The binder covers a run of strands and loops on a choline-binding protein from Ligilactobacillus salivarius, where aromatic side chains lie among polar and charged ones. It is a 71-residue minibinder with two helices joined by a loop. All structures and binding outcomes here are computed predictions, not measurements.

Target sequence: MTIGEKYIPTQDKVVWYSDDGTILYGWQNIDGKVHYFDKITGKMTTGQKNIDGYWYLFDSKGVMQQGFQNIGYQNKTVYYNEDGWMLYGWQNIDGKVYYFDKVTGKMTVGQKNIGEHWYLFNSKGVMQRGFQYISYQNKKVYYNKDDWMLYGH

Starting binder: MTFEELEAAFKAYQKQFNVWLAKTIKVSNQPNKKSPKTLALAKIADKEEKKLEKLRGKFNRMLAQFLEENQ

Each candidate is built from and compared with the reference, the best design so far.

## Candidate 1: Leu6→Val, Leu21→Tyr

In helix 1, Leu6 touches target Phe131, and Leu21 rests against target Trp90 and Val97. The substitutions render the binder far less sticky in the prediction. No reliable pose emerges; tyrosine may be too bulky, though neither change is isolated.

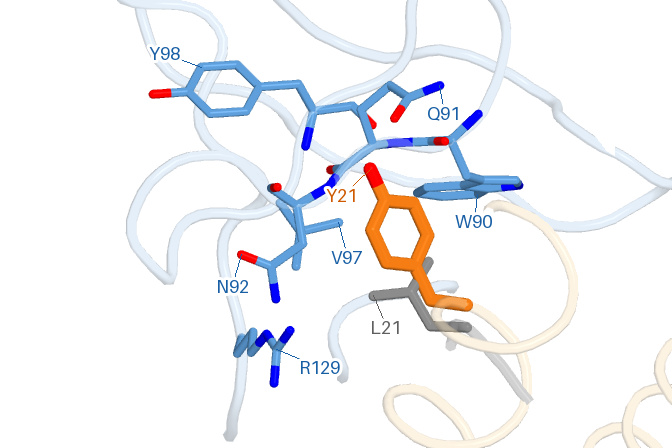
Leu21→Tyr overlaid on the reference pose near target Trp90 and Val97, with the old side chain gray, the new orange and target residues blue. The close-ups each come from a single predicted structure, whose polar contacts are dashed; the discussion ignores those that don't recur across predictions.

## Candidate 2: Arg56→His, Asn60→Arg

In helix 2, Arg56 lies against target His117, while Asn60 grazes target Asp147. In this binder, the pair sharply reduces predicted binding. The pose is too uncertain for contacts to explain why.

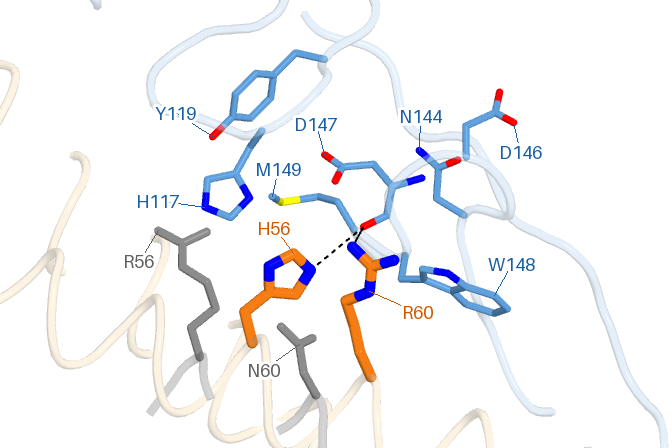
Arg56→His and Asn60→Arg with target His117, Tyr119 and Asp147.

## Candidate 3: Ile25→Val, Leu67→Ile

Ile25 in helix 1 meets target Gln91 and Asn92; Leu67 in helix 2 has no steady partner. With both substitutions installed, the design is expected to bind about equally well, and the reference stands. Val25 keeps only target Gln91 and Ile67 reaches target Tyr151, perhaps an even trade.

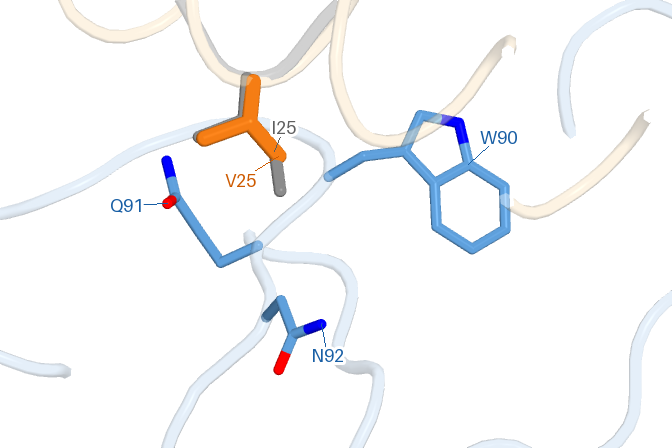
Ile25→Val with target Gln91 and Asn92.

## Candidate 4: Arg56→Tyr, Glu68→Leu

Arg56 contacts target His117, whereas Glu68, late in helix 2, makes no lasting contact. The substitutions appear to impair modelled binding severely. No dependable pose results, but the arginine's place at the interface makes its loss the likelier cause.

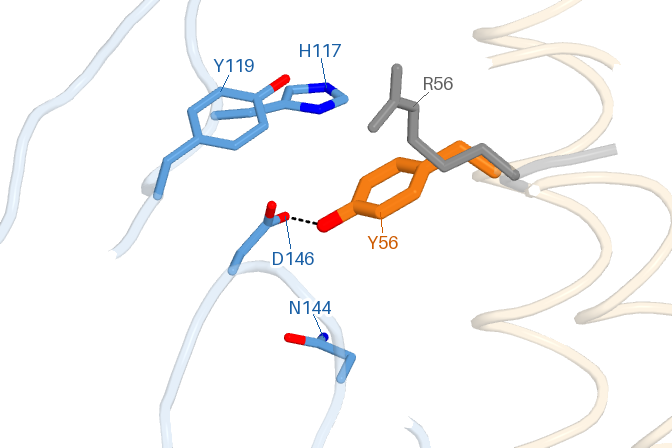
Arg56→Tyr with target His117 and Tyr119.

## Candidate 5: Leu21→Ala, Glu53→Asp

Leu21 covers target Trp90 and Val97, and Glu53 in helix 2 hydrogen-bonds to target His117. Note that shortening both greatly weakens predicted affinity. The binder has no clear placement, and lost reach at either site could be responsible.

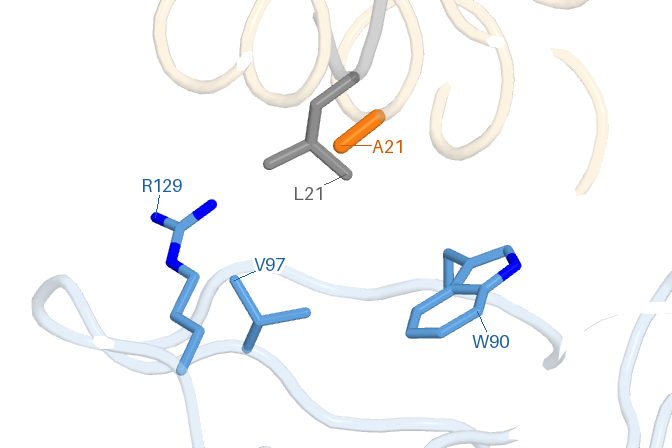
Leu21→Ala with target Trp90 and Val97.

## Candidate 6: Gln14→Asp

Gln14 in helix 1 only brushes target Arg129. The substitution is predicted to make the binder stickier and enters the reference. Asp14 forms a salt bridge with that arginine, suggesting that a negative charge holds it better than a neutral amide does.

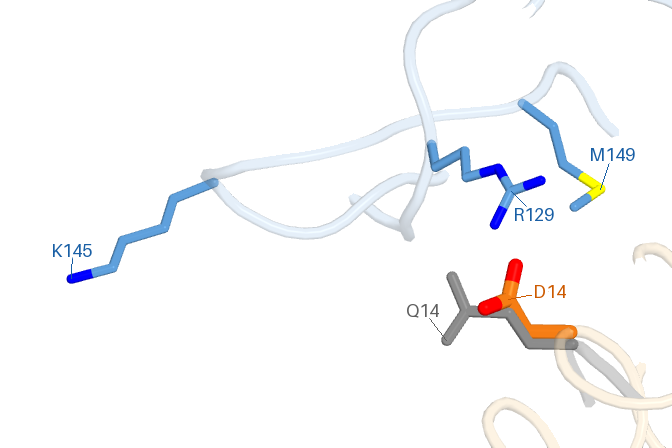
Gln14→Asp with target Arg129 and Lys145.

## Candidate 7: Asp14→Tyr, Ser28→Tyr

Asp14 pairs with target Arg129, while Ser28, late in helix 1, skims target Tyr88 through Gln91. Here the two tyrosines greatly reduce computed binding. Tyr14 touches and hydrogen-bonds to target Arg129, and Tyr28 meets target Gly89, Trp90 and Lys102. However, the pose shifts and binder Phe10 leaves target Gly130. Lost charge, added bulk or both may outweigh the new contacts.

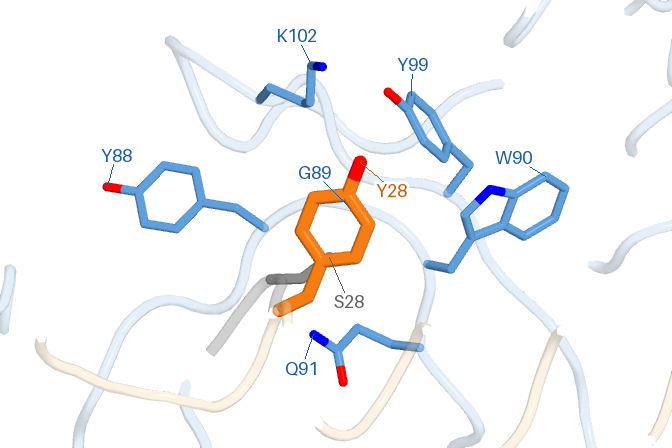
Ser28→Tyr with target Gly89, Trp90 and Lys102.

## Candidate 8: Ile25→Glu, Asn60→Glu

Ile25 rests on target Gln91 and Asn92; Asn60 now lacks a steady contact. With both glutamates installed, the design is expected to be a superior binder and becomes the reference. Glu25 keeps target Gln91 and hydrogen-bonds to the backbone of target Asn92, which isoleucine's side chain cannot do. Glu60 meets target Trp148, so either could supply the gain.

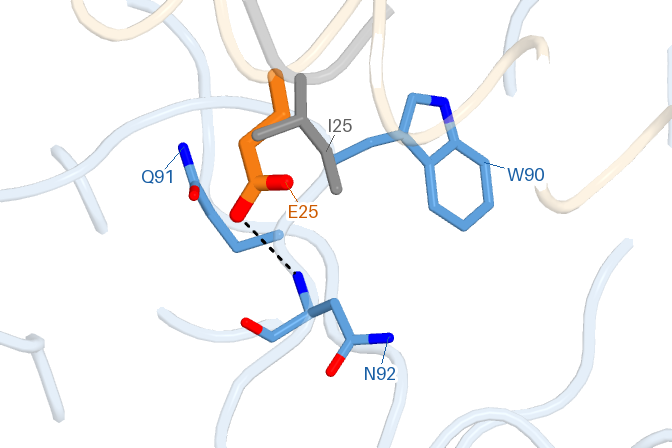
Ile25→Glu with target Gln91 and Asn92.

## Candidate 9: Asp14→Leu, Glu25→Ile

Asp14 bridges to target Arg129, and Glu25 bonds to the backbone of target Asn92. Replacing both appears to impair predicted binding badly. Leu14 finds no steady partner, Ile25 packs without the hydrogen bond, and binder Pro31 loses target Gly53. Hydrophobic side chains seem unable to make up for this pair of polar links.

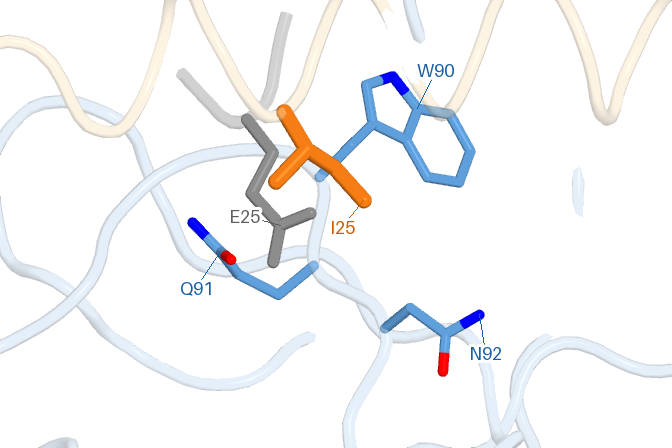
Glu25→Ile with target Gln91 and Asn92.

## Candidate 10: Arg56→Tyr, Glu60→Trp

Arg56 touches target His117 and now hydrogen-bonds to target Tyr119; Glu60 lies against target Trp148. Together the substitutions weaken computed affinity. Tyr56 keeps the histidine contact without the hydrogen bond, and Trp60 meets target Leu150 instead. The missing bond plausibly contributes.

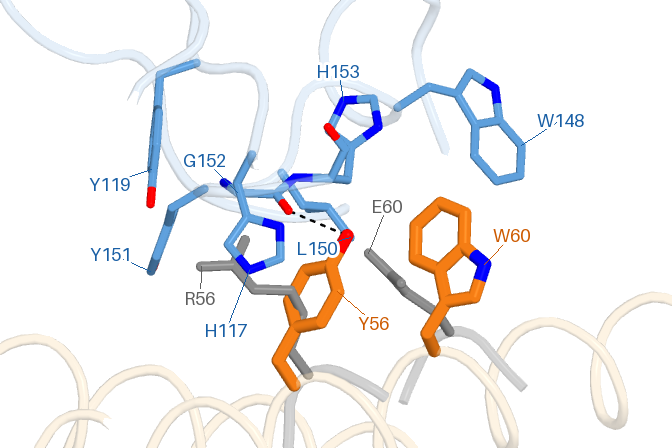
Arg56→Tyr and Glu60→Trp with target His117, Tyr119, Trp148 and Leu150.

## Candidate 11: Pro31→Ser

Pro31, in the binder's loop, sits against target Gly53 and Tyr54. Serine leaves the modelled binder about as sticky as before and is not kept. Both contacts persist and binder Leu63 gains target Tyr143, so proline's rigid ring seems dispensable.

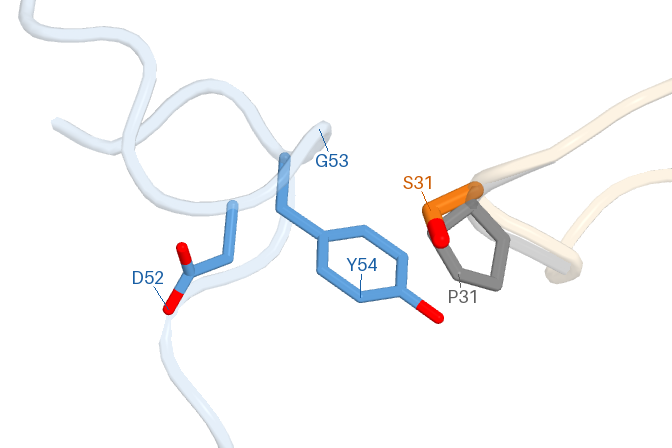
Pro31→Ser with target Gly53 and Tyr54.

## Candidate 12: Asn29→Ser, Arg56→Phe

Asn29 in helix 1 hydrogen-bonds to target Gln91 and has a backbone hydrogen bond with target Tyr54. Arg56 engages target His117 and Tyr119. In this binder, the substitutions cut predicted binding steeply. No trustworthy pose remains, possibly because both remove hydrogen-bonding reach.

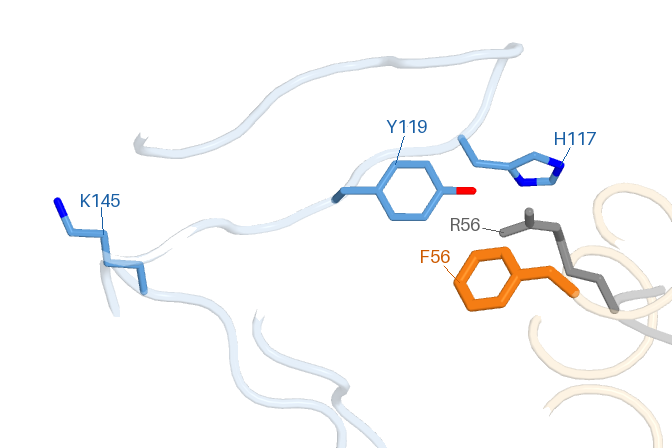
Arg56→Phe with target His117 and Tyr119.

## Candidate 13: Lys43→Ala, Glu53→Asp

Lys43 in helix 2 has no steady partner, while Glu53 hydrogen-bonds to target His117. With both changes in place, the design is predicted to be roughly equivalent and is not adopted. Asp53 scarcely reaches the histidine, suggesting that this bond matters little and that Leu21→Ala drove the loss in candidate 5.

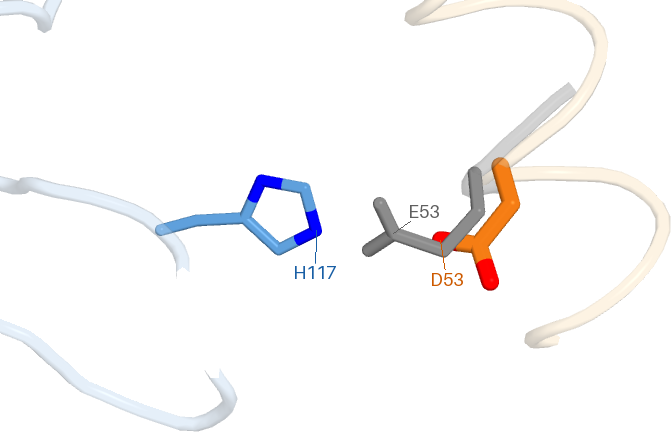
Glu53→Asp with target His117.

## Candidate 14: Phe17→Asp, Arg56→Gln

Phe17 in helix 1 presses against target Trp90 and Met127; Arg56 contacts target His117 and Tyr119. The pair appears to impair computed binding heavily. The pose is unresolved. A charge on that hydrophobic patch is probably costly, but losing the arginine may also count.

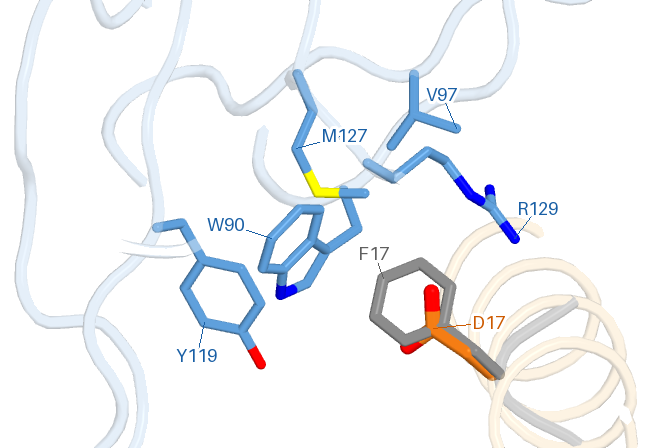
Phe17→Asp overlaid on the reference pose near target Trp90 and Met127.

## Candidate 15: Leu67→Met

In the current reference, Leu67 touches target Lys140. Methionine leaves predicted affinity essentially as is and is not carried forward. It makes no steady contact, which suggests this position contributes little.

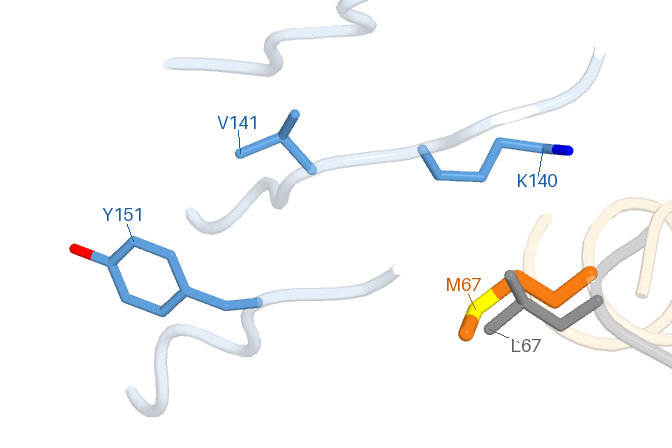
Leu67→Met with target Lys140 and Tyr151.

## Candidate 16: Leu21→Phe

Leu21 nestles against target Trp90 and Val97. This substitution alone renders the binder far less sticky in the model. No convincing pose is found. Since phenylalanine is also hydrophobic, size or shape is the likely problem.

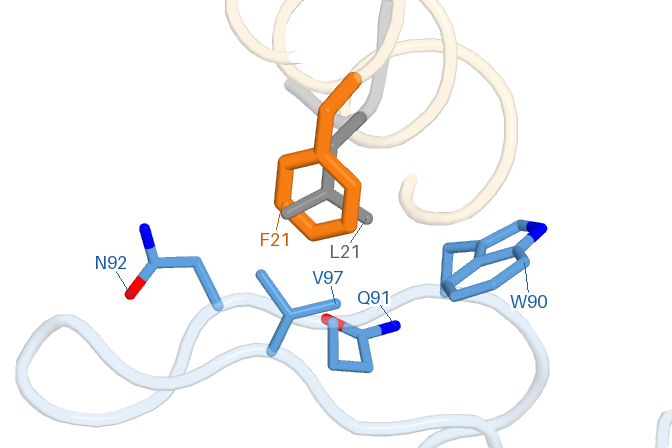
Leu21→Phe with target Trp90 and Val97.

## Candidate 17: Tyr13→Arg, Leu67→Glu

Tyr13 in helix 1 hydrogen-bonds to target Lys145, and Leu67 touches target Lys140. The substitutions hardly alter predicted binding, so the reference stays. Arg13 forms a salt bridge with target Asp147, and Glu67 touches and hydrogen-bonds to target Tyr151. These links may merely offset those lost.

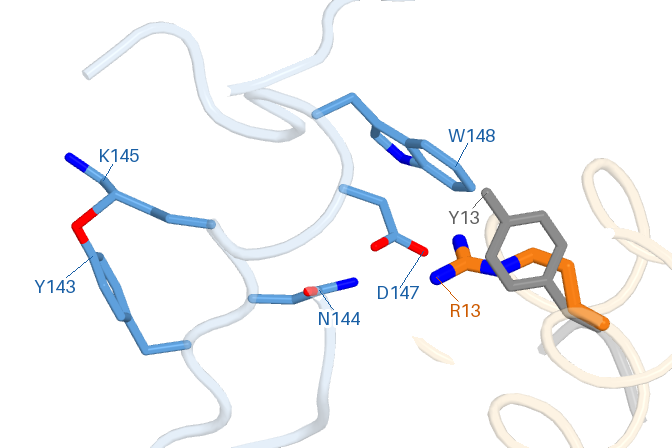
Tyr13→Arg with target Lys145 and Asp147.

## Candidate 18: Leu21→Asp

Leu21 offers a nonpolar surface to target Trp90 and Val97. With aspartate installed, the design is expected to be a far inferior binder. It has no reliable pose, probably because a short, charged side chain gives up packing and resists burial.

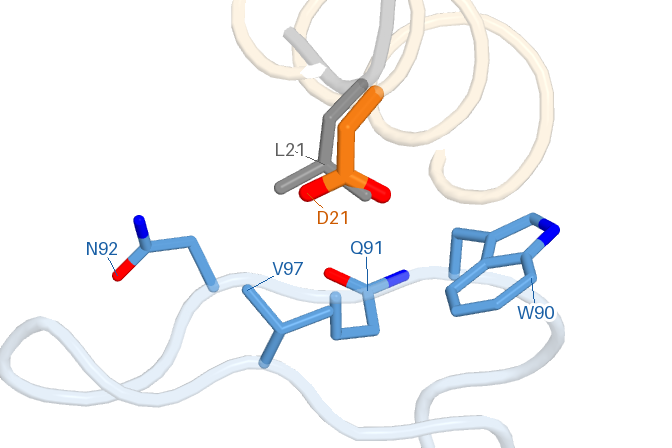
Leu21→Asp overlaid on the reference pose near target Trp90 and Val97.

## Candidate 19: Phe10→Tyr, Ser28→Asn

Phe10 in helix 1 lies on target Gly130 and Phe131, while Ser28 grazes target Tyr88, Gly89 and Gln91. The pair appears to improve predicted binding and is kept. Tyr10 retains its contacts and hydrogen-bonds to the backbone of target Gly130. Asn28 settles against target Tyr88 and Gly89 and bonds to the backbone of target Trp90. Either new bond could explain the gain.

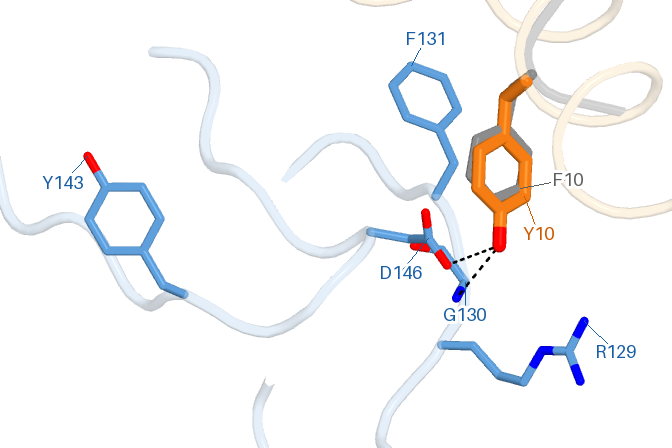
Phe10→Tyr with target Gly130 and Phe131.

## The resulting design

Candidate 19 is the best overall, with far better predicted binding than the start. It carries Phe10→Tyr, Gln14→Asp, Ile25→Glu, Ser28→Asn and Asn60→Glu.

Final binder: MTFEELEAAYKAYDKQFNVWLAKTEKVNNQPNKKSPKTLALAKIADKEEKKLEKLRGKFERMLAQFLEENQ

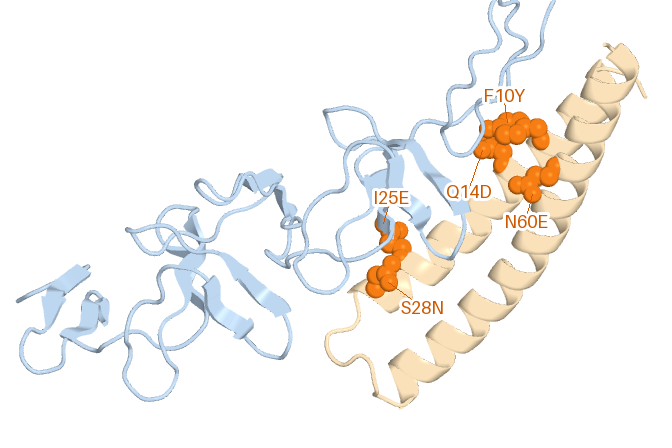
The final complex, with the target pale blue, the binder pale orange and side chains that differ from the start as orange spheres.

The predictions favor a hydrophobic center on helix 1, with binder Phe17 and Leu21 over target Trp90 and Val97. The case for Leu21 is firmest, since single substitutions test it. Around that center they favor polar side chains with specific partners, most clearly binder Asp14 opposite target Arg129. Binder Tyr10, Glu25 and Asn28 hydrogen-bond to the target's backbone, and binder Glu60 belongs to a favored pair, though none of these four is tested alone. Binder Arg56, beside target His117 and Tyr119, is worth keeping: every candidate replacing it fares worse, albeit always with a second change.

Binder positions 13, 31, 43, 53 and 67 tolerate the substitutions tried. The predictions argue against aromatic, very small or acidic side chains at binder position 21, and against combinations that sacrifice the binder's Asp14 salt bridge or its Arg56.